The target is a GNAT family N-acetyltransferase from the Terrabacteria group.

Target sequence: MVTLRALSPDDAPALARVYSGASTRHTTGKPLTLDQAHDKIRTALARAAETPRAQWSWGILTDDELIGLIALRRRAPSMGTISYILREDSWDNGYATLAADQVVSIAFTTAGLNRLEAMHHPDNPASGRVLIKAGFTRVGTSDRHTDDGTTVPYQTYALQKP

Starting minibinder sequence: MKFKFEHIKLEDLEWNIKYIKSQIKKLKKLKKEGKYTKEIINDVKDGVENAREVLEAAIKQGKNSKEFEEAIEKLEKLIEELEKLLKKF

Predicted structure:
Amino acid sequence: MVTLRALSPDDAPALARVYSGASTRHTTGKPLTLDQAHDKIRTALARAAETPRAQWSWGILTDDELIGLIALRRRAPSMGTISYILREDSWDNGYATLAADQVVSIAFTTAGLNRLEAMHHPDNPASGRVLIKAGFTRVGTSDRHTDDGTTVPYQTYALQKP
Amino acid sequence: MKFKFEHIKLEDLEWNIKYIKSQIKKLKKLKKEGKYTKEIINDVKDGVENAREVLEAAIKQGKNSKEFEEAIEKLEKLIEELEKLLKKF
């Protein structure tokens, strides 16, 4: 059982633990400090209150424990993107798929979107399997240029509202 | 992260105009208060990048209604204003 809820300031220690270890490899690149976790929560809450709203963020919980973060970002009136991170010791339990399924439903109903996109680093094929299980289809690659001049062909996925 | 946009509609431009106006207002408030984080500023930068992608796609598309062209011009000016403001952070 996975539940989604809004973040609160009390989540900062648990969120810092989500952003530690291998989970940071293709995200922050290094662990978040507690202060940075507080900043991330404050930013998420501020984004939720904006008009027009372009960002939704939820904590991913099992047994009332925060194990990750999933976000939906509006990119156009009818299209948005999803992204997520799970604490490393919560991987391979189907939690990401369960969280993605809930966000897909919210995106197509409450958020009024009719298309979702997502992408993952090519070295993270597990994210691709999550997206496929959540109903996404692989649609190609998108080159990302890093500050050191390398190009990484991120794998891109899409899902149309039925 | 960059996404490709196709078939830009007037509503896409109007949403981005409203969104960028809201971000200009937010940054002016944050600058006046003097309390902001790198996270918040980076969030605004991401939104500007997205809006510029929509604008560039709209220009390439070559839409020919007067209302569409006016929305392009308005959005472009607002994006430039926000980008200029961001340099002060």
């Amino acid at each position: 059982m996975v539940t989604l809820r809004a973040l609160s300031p009390d989540d900062a220690p648990a969120l810092a633990r989500v952003y530690s270890g291998a989970s940071t490899r293709h995200t922050t690149g290094k662990p978040l400090t507690l202060d940075q976790a507080h900043d991330k929560i404050r930013t998420a809450l501020a984004r939720a209150a904006e008009t027009p709203r372009a960002q939704w963020s939820w904590g991913i919980l099992t047994d009332d424990e925060l194990i990750g973060l999933i976000a939906l970002r509006r990119r156009a009136p009818s299209m948005g993107t999803i992204s997520y991170i799970l604490r490393e010791d919560s991987w391979d339990n189907g939690y990401a798929t369960l969280a993605a399924d809930q966000v897909v439903s919210i995106a197509f109903t409450t958020a009024g979107l009719n298309r979702l996109e997502a992408m993952h680093h090519p070295d993270n094929p597990a994210s691709g399997r999550v997206l496929i299980k959540a109903g996404f289809t692989r649609v190609g690659t998108s080159d990302r240029h890093t500050d050191d001049g390398t190009t990484v062909p991120y794998q891109t996925y899409a899902l149309q509202k039925p | 992260m960059k996404f490709k946009f196709e078939h830009i509609k007037l509503e896409d431009l109007e949403w981005n105009i409203k969104y960028i106006k809201s971000q200009i207002k937010k940054l002016k408030k944050l600058k006046k208060e003097g309390k902001y984080t790198k996270e918040i500023i980076n969030d605004v930068k991401d939104g500007v990048e997205n809006a510029r992608e929509v604008l560039e796609a709209a220009i390439k598309q070559g839409k020919n209604s007067k209302e569409f062209e006016e929305a392009i011009e308005k959005l472009e000016k607002l994006i430039e204003e926000l980008e200029k403001l961001l340099k002060k952070f």

The structures described here, and the effect of each sequence change, come from computation rather than measurement.

Would D12G+Y19F+E39I strengthen the binder's modelled grip on the target?

Prediction: No, it weakens the grip greatly. In the binder's first helix, G12 loses most of the contact with target P77, and F19 keeps target A54 but loses P52. In the second helix, I39 cannot form the glutamate's salt bridge to target K40. Any of these losses could matter. The starting design remains the parent, the best design so far.

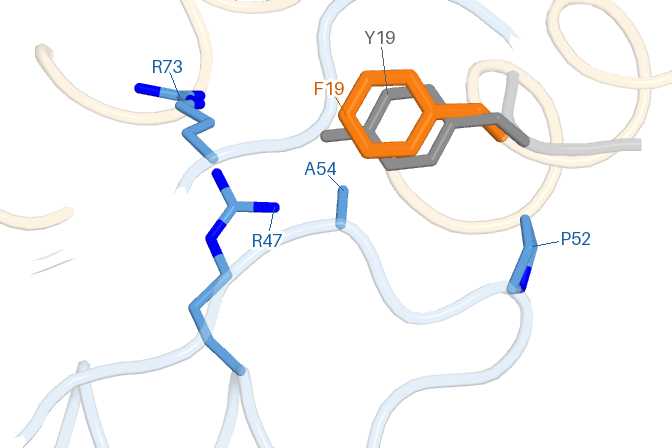
Y19F near target R47, P52, A54 and R73, with the old side chain gray, the new one orange and target residues blue. Throughout, dashed lines are the polar contacts of just the one model drawn; the description keeps to bonds found in a majority of the models.

True or false: compared with the parent, M1P+D12E changes predicted binding very little.

Prediction: False; binding deteriorates. At the binder's N-terminus, P1 keeps methionine's contact with target M119 and adds R144, while E12 still rests against target P77. These contacts do not explain the decline, and the parent stays.

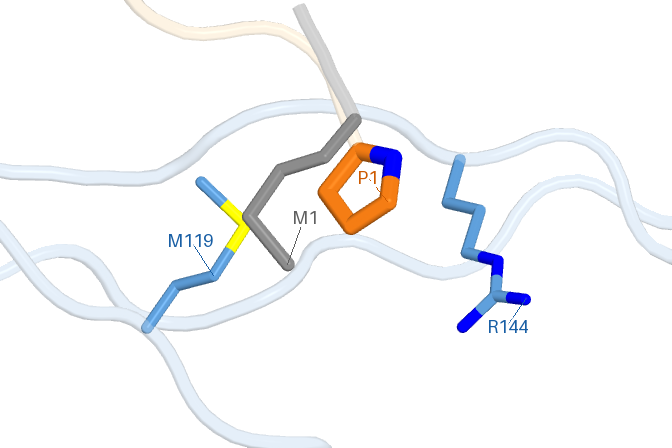
M1P beside target M119 and R144.

Is the effect of F3E+D46Q on computed affinity enhancing, neutral or detrimental?

Prediction: Strongly detrimental. The variant has no reliable placement on the target and is dropped. In the parent, F3 lies in the N-terminal loop against target strand residues R75, T81, E117 and M119, while D46, in the second helix, pairs with target R73 and R75. Glutamate probably suits the ring's site poorly, and neutral glutamine cannot make salt bridges.

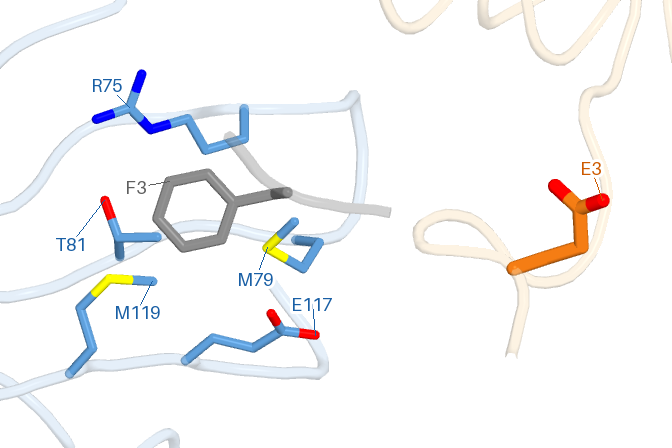
F3E overlaid on the parent's pose, with target R75, M79, T81, E117 and M119.

Claim: the K2E+Y19H+D46Q variant and the parent are expected to bind about equally. True or false?

Prediction: False; the variant binds far worse, with no dependable pose. The binder's K2 only grazes the target, so likelier causes are the lost charge at 46 or the smaller, more polar histidine where Y19 meets target P52 and A54. The parent is kept.

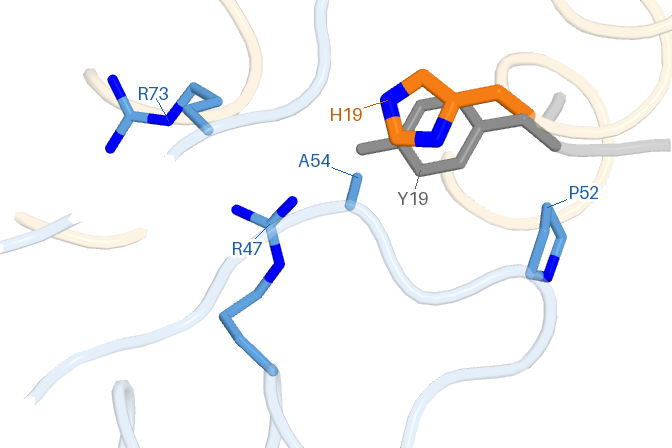
Y19H near target R47, P52, A54 and R73.

What would you expect E11M+D46N to do to binding strength, if anything?

Prediction: Probably weaken it sharply. Again no convincing complex emerges, and the parent stands. The binder's E11 merely brushes target P77, so suspicion falls on N46, which has aspartate's size without the charge that attracts the two target arginines.

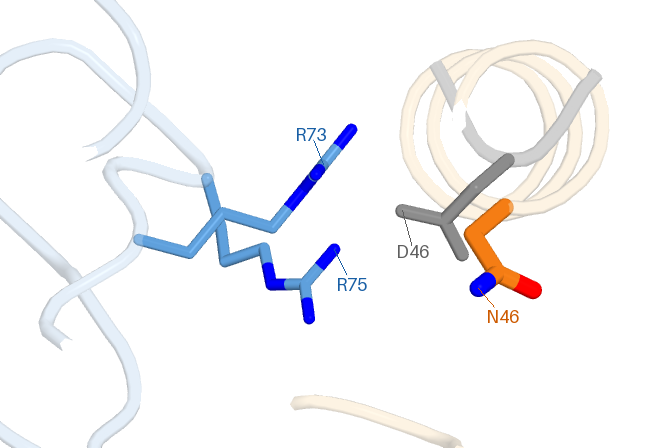
D46N with target R73 and R75.

Evaluate K2R+D12T+D46E: is the modelled binder better, worse or equivalent?

Prediction: Much worse, with its placement uncertain, so the parent stays. Binder position 46 keeps its charge but gains a carbon, which may misalign it with target R73 and R75. Replacing D12 beside target P77, or the peripheral K2, could also contribute.

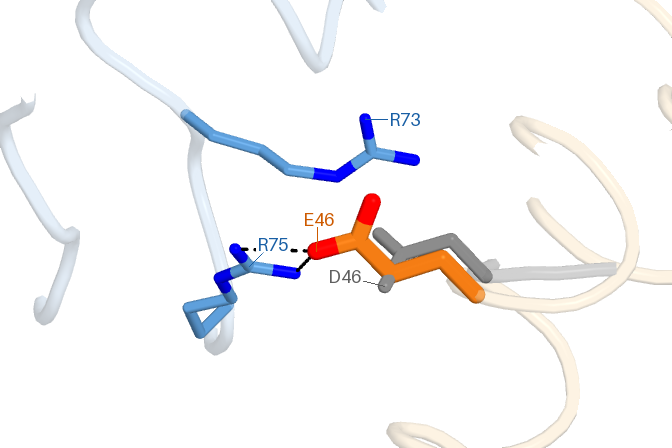
D46E with target R73 and R75.

Would F3Y+N50W tighten the predicted hold on the target?

Prediction: Yes, it strengthens binding, and this variant becomes the parent. In the binder's second helix, W50 trades asparagine's hydrogen bond to the target R75 backbone for broad contact with R75, M79 and T81. The binder shifts, leaving Y3 only skimming target E117. Binder W15 gains contact with target R75 and binder E49 pairs with target R144, while binder Q23 loses its hydrogen bond to target E50. Neither replacement can be credited alone.

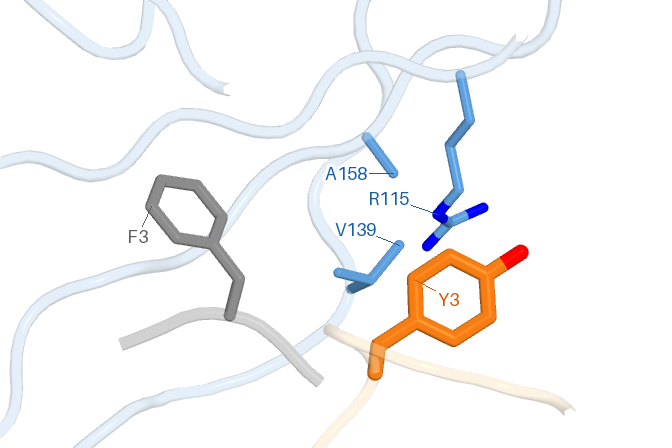
F3Y with the old binder overlaid on the new pose, near target R115, V139 and A158.

True or false: W15D+W50A leaves predicted binding close to the parent's.

Prediction: False; binding deteriorates severely, and no trustworthy pose remains. In the parent, which is retained, W15 spreads from the first helix across target P52, A54, R74, R75 and P77. Replacing it and W50 with small residues presumably removes much of the buried surface.

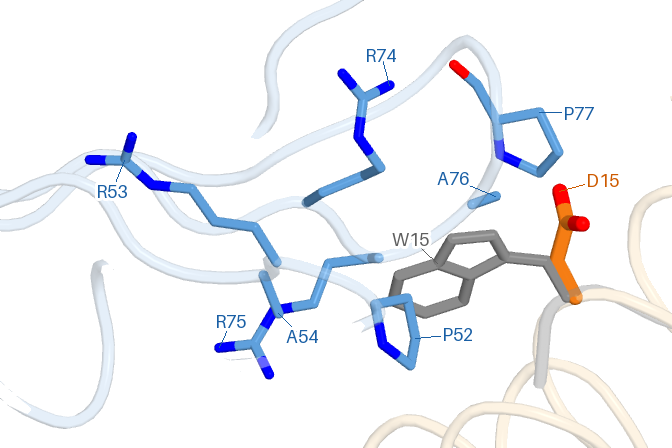
W15D overlaid on the parent's pose, with target P52, R53, A54, R74, R75, A76 and P77.

How would you classify D46E+W50Y for computed affinity: enhancing, neutral or detrimental?

Prediction: Detrimental, so the parent is unchanged. The binder's E46 pairs with target R75 but no longer R73, and the smaller Y50 keeps target R75 and M79 but loses T81. A backbone hydrogen bond between binder D43 and target R73 also disappears.

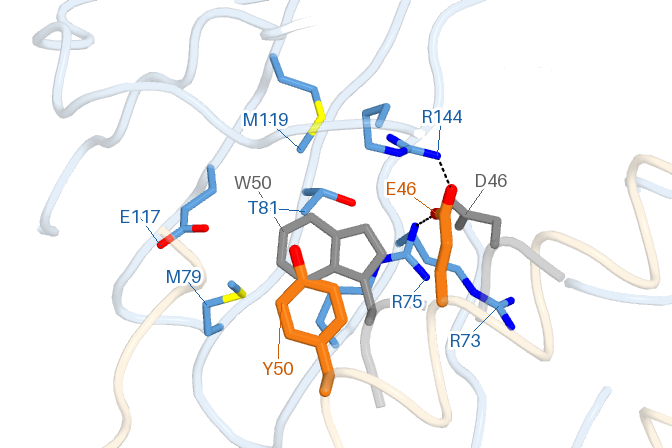
W50Y+D46E among target R73, R75, M79, T81, E117, M119 and R144.

Claim: in the model, K38N+D46E binds about as well as the parent. True or false?

Prediction: False; the variant binds worse and is set aside. The binder's N38 gives up lysine's salt bridge to target D147, and Y19 slips off target P52. Once more, binder positions 46 and 43 both lose their bonds to target R73, suggesting that glutamate is too long for this spot.

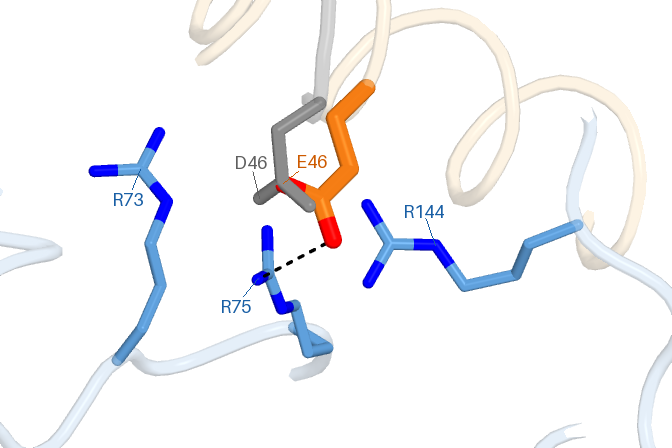
D46E near target R73, R75 and R144.

What, if anything, do you expect Y3R+E11A+D43T to do to binding?

Prediction: Probably weaken it greatly, so the parent holds. The binder's R3 pairs with target E117 but sits near the like-charged R115, and A11 loses target P77. Threonine at binder position 43, in the second helix, abandons aspartate's links to target R47 and R73. The binder shifts, and W15 comes away from target A54, R74 and R75.

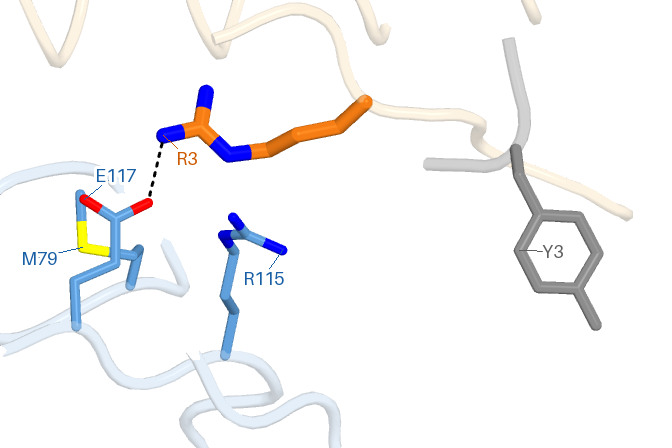
Y3R with the old binder overlaid on the new pose, near target M79, R115 and E117.

Evaluate K4N+N16Q+D43N: a better, worse or equivalent binder in the model?

Prediction: A better binder, and the new parent. Its N43 loses aspartate's salt bridges but keeps the contact with target R47 and the backbone hydrogen bond to R73, adding a hydrogen bond to target Q55. Binder Q16 still bonds to the target R75 backbone, and N4 removes a positive charge near target R115, perhaps easing repulsion. The source of the gain is unresolved, but position 43 evidently can do without a charge.

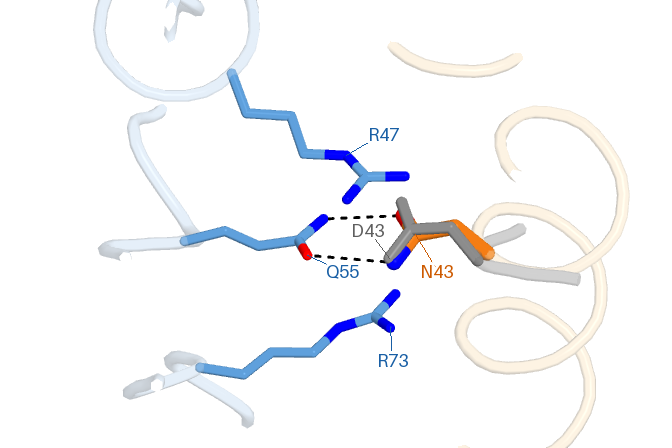
D43N with target R47, Q55 and R73.

Would W15Y+Y19K+W50E give a firmer predicted grip?

Prediction: No, it weakens the grip drastically, leaving no credible pose. The binder's largest ring shrinks at 15, and charged residues displace the rings at 19 and 50. Lysine may also be repelled by target R73, to which binder Y19 hydrogen bonds in the parent. That parent is kept.

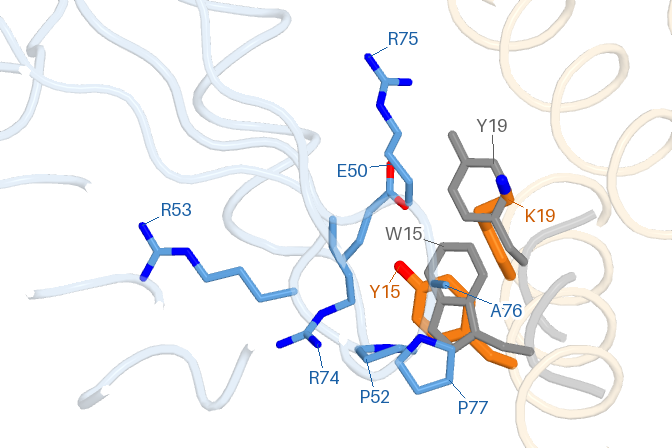
W15Y+Y19K near target E50, P52, R53, R74, R75, A76 and P77.

True or false: D12H+E39M+N43Q makes little difference to computed binding.

Prediction: False; binding deteriorates sharply, and the parent stays. The binder's H12 rests on target P77, but M39 forfeits salt bridges to target K40 and R47. The longer Q43 hydrogen bonds to target R47 while losing Q55 and R73. These lost polar links plausibly outweigh the added packing.

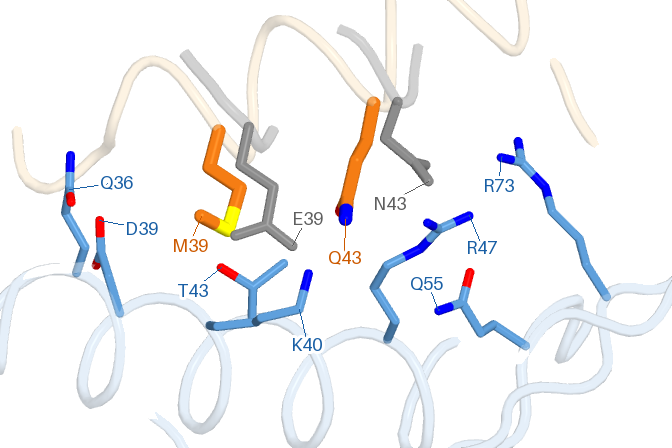
N43Q+E39M among target Q36, D39, K40, T43, R47, Q55 and R73.

Is K2R+E11Q+Q23M enhancing, neutral or detrimental to predicted affinity?

Prediction: Detrimental, and it is not carried forward. The binder's R2 and Q11 touch the target only lightly, while M23 loses glutamine's faint contact with target E50. Binder E49 regains a salt bridge to target R144, but W15 and Y19 both leave target A54, so the cost may be indirect.

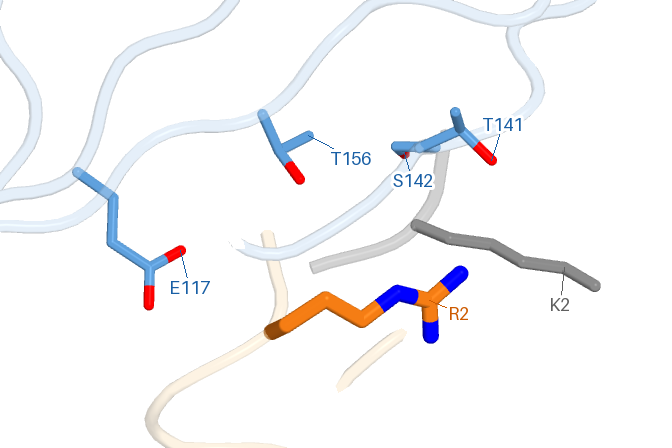
K2R with the old binder overlaid on the new pose, near target E117, T141, S142 and T156.

Claim: the I40E+W50N variant and the parent have about equal modelled affinity. True or false?

Prediction: False; the variant binds better and is adopted. In the binder's second helix, I40 hardly reaches the target, whereas E40 forms a salt bridge with target R42 and rests against T43. The restored N50 hydrogen bonds to the target R75 backbone again. Binder Y3 gains a hydrogen bond to target R75 and contact with T81, perhaps using room the tryptophan vacates. The two replacements' contributions cannot be separated.

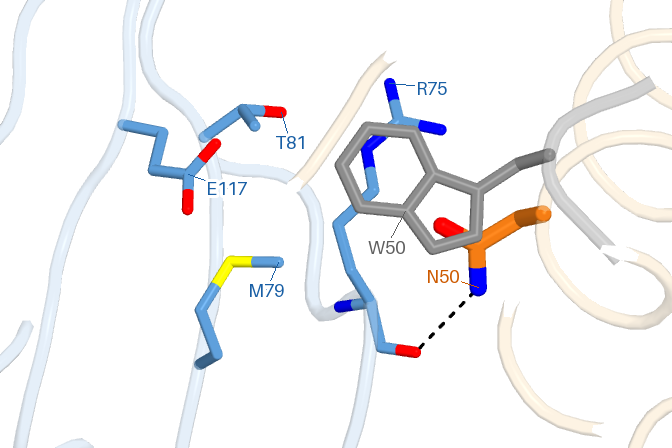
W50N with target R75, M79, T81 and E117.

This last variant is the best overall. It carries F3Y+K4N+N16Q+I40E+D43N and is predicted to bind far better than the starting design, in a confidently modelled complex.

Final sequence: MKYNFEHIKLEDLEWQIKYIKSQIKKLKKLKKEGKYTKEEINNVKDGVENAREVLEAAIKQGKNSKEFEEAIEKLEKLIEELEKLLKKF

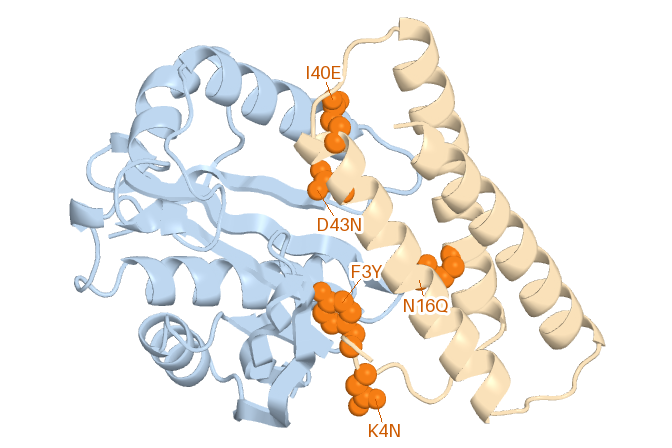
The final complex, with the target pale blue, the binder pale orange and side chains that differ from the start as orange spheres.

Since every variant combines replacements, the preferences at single positions are inferences. The predictions favor a binder that sets aromatic rings against the target's loops and strands: W15 and Y19 over target P52 and A54, with W15 reaching R74 and P77, and Y3 and F5 around target R75 and M79.

They also favor acids facing the target's basic residues, above all D46 between R73 and R75, along with E39 at target K40 and E40 at R42. At binder position 43, asparagine or aspartate can hold the backbone hydrogen bond to target R73. At 50, asparagine bonds to the target R75 backbone, although tryptophan also appears in improved designs.

The predictions argue against neutralizing or lengthening D46, putting charges in place of the rings at 3, 15 and 19, and making 39 hydrophobic. Threonine or glutamine at 43 and every replacement of D12 likewise appear only in variants predicted to bind worse.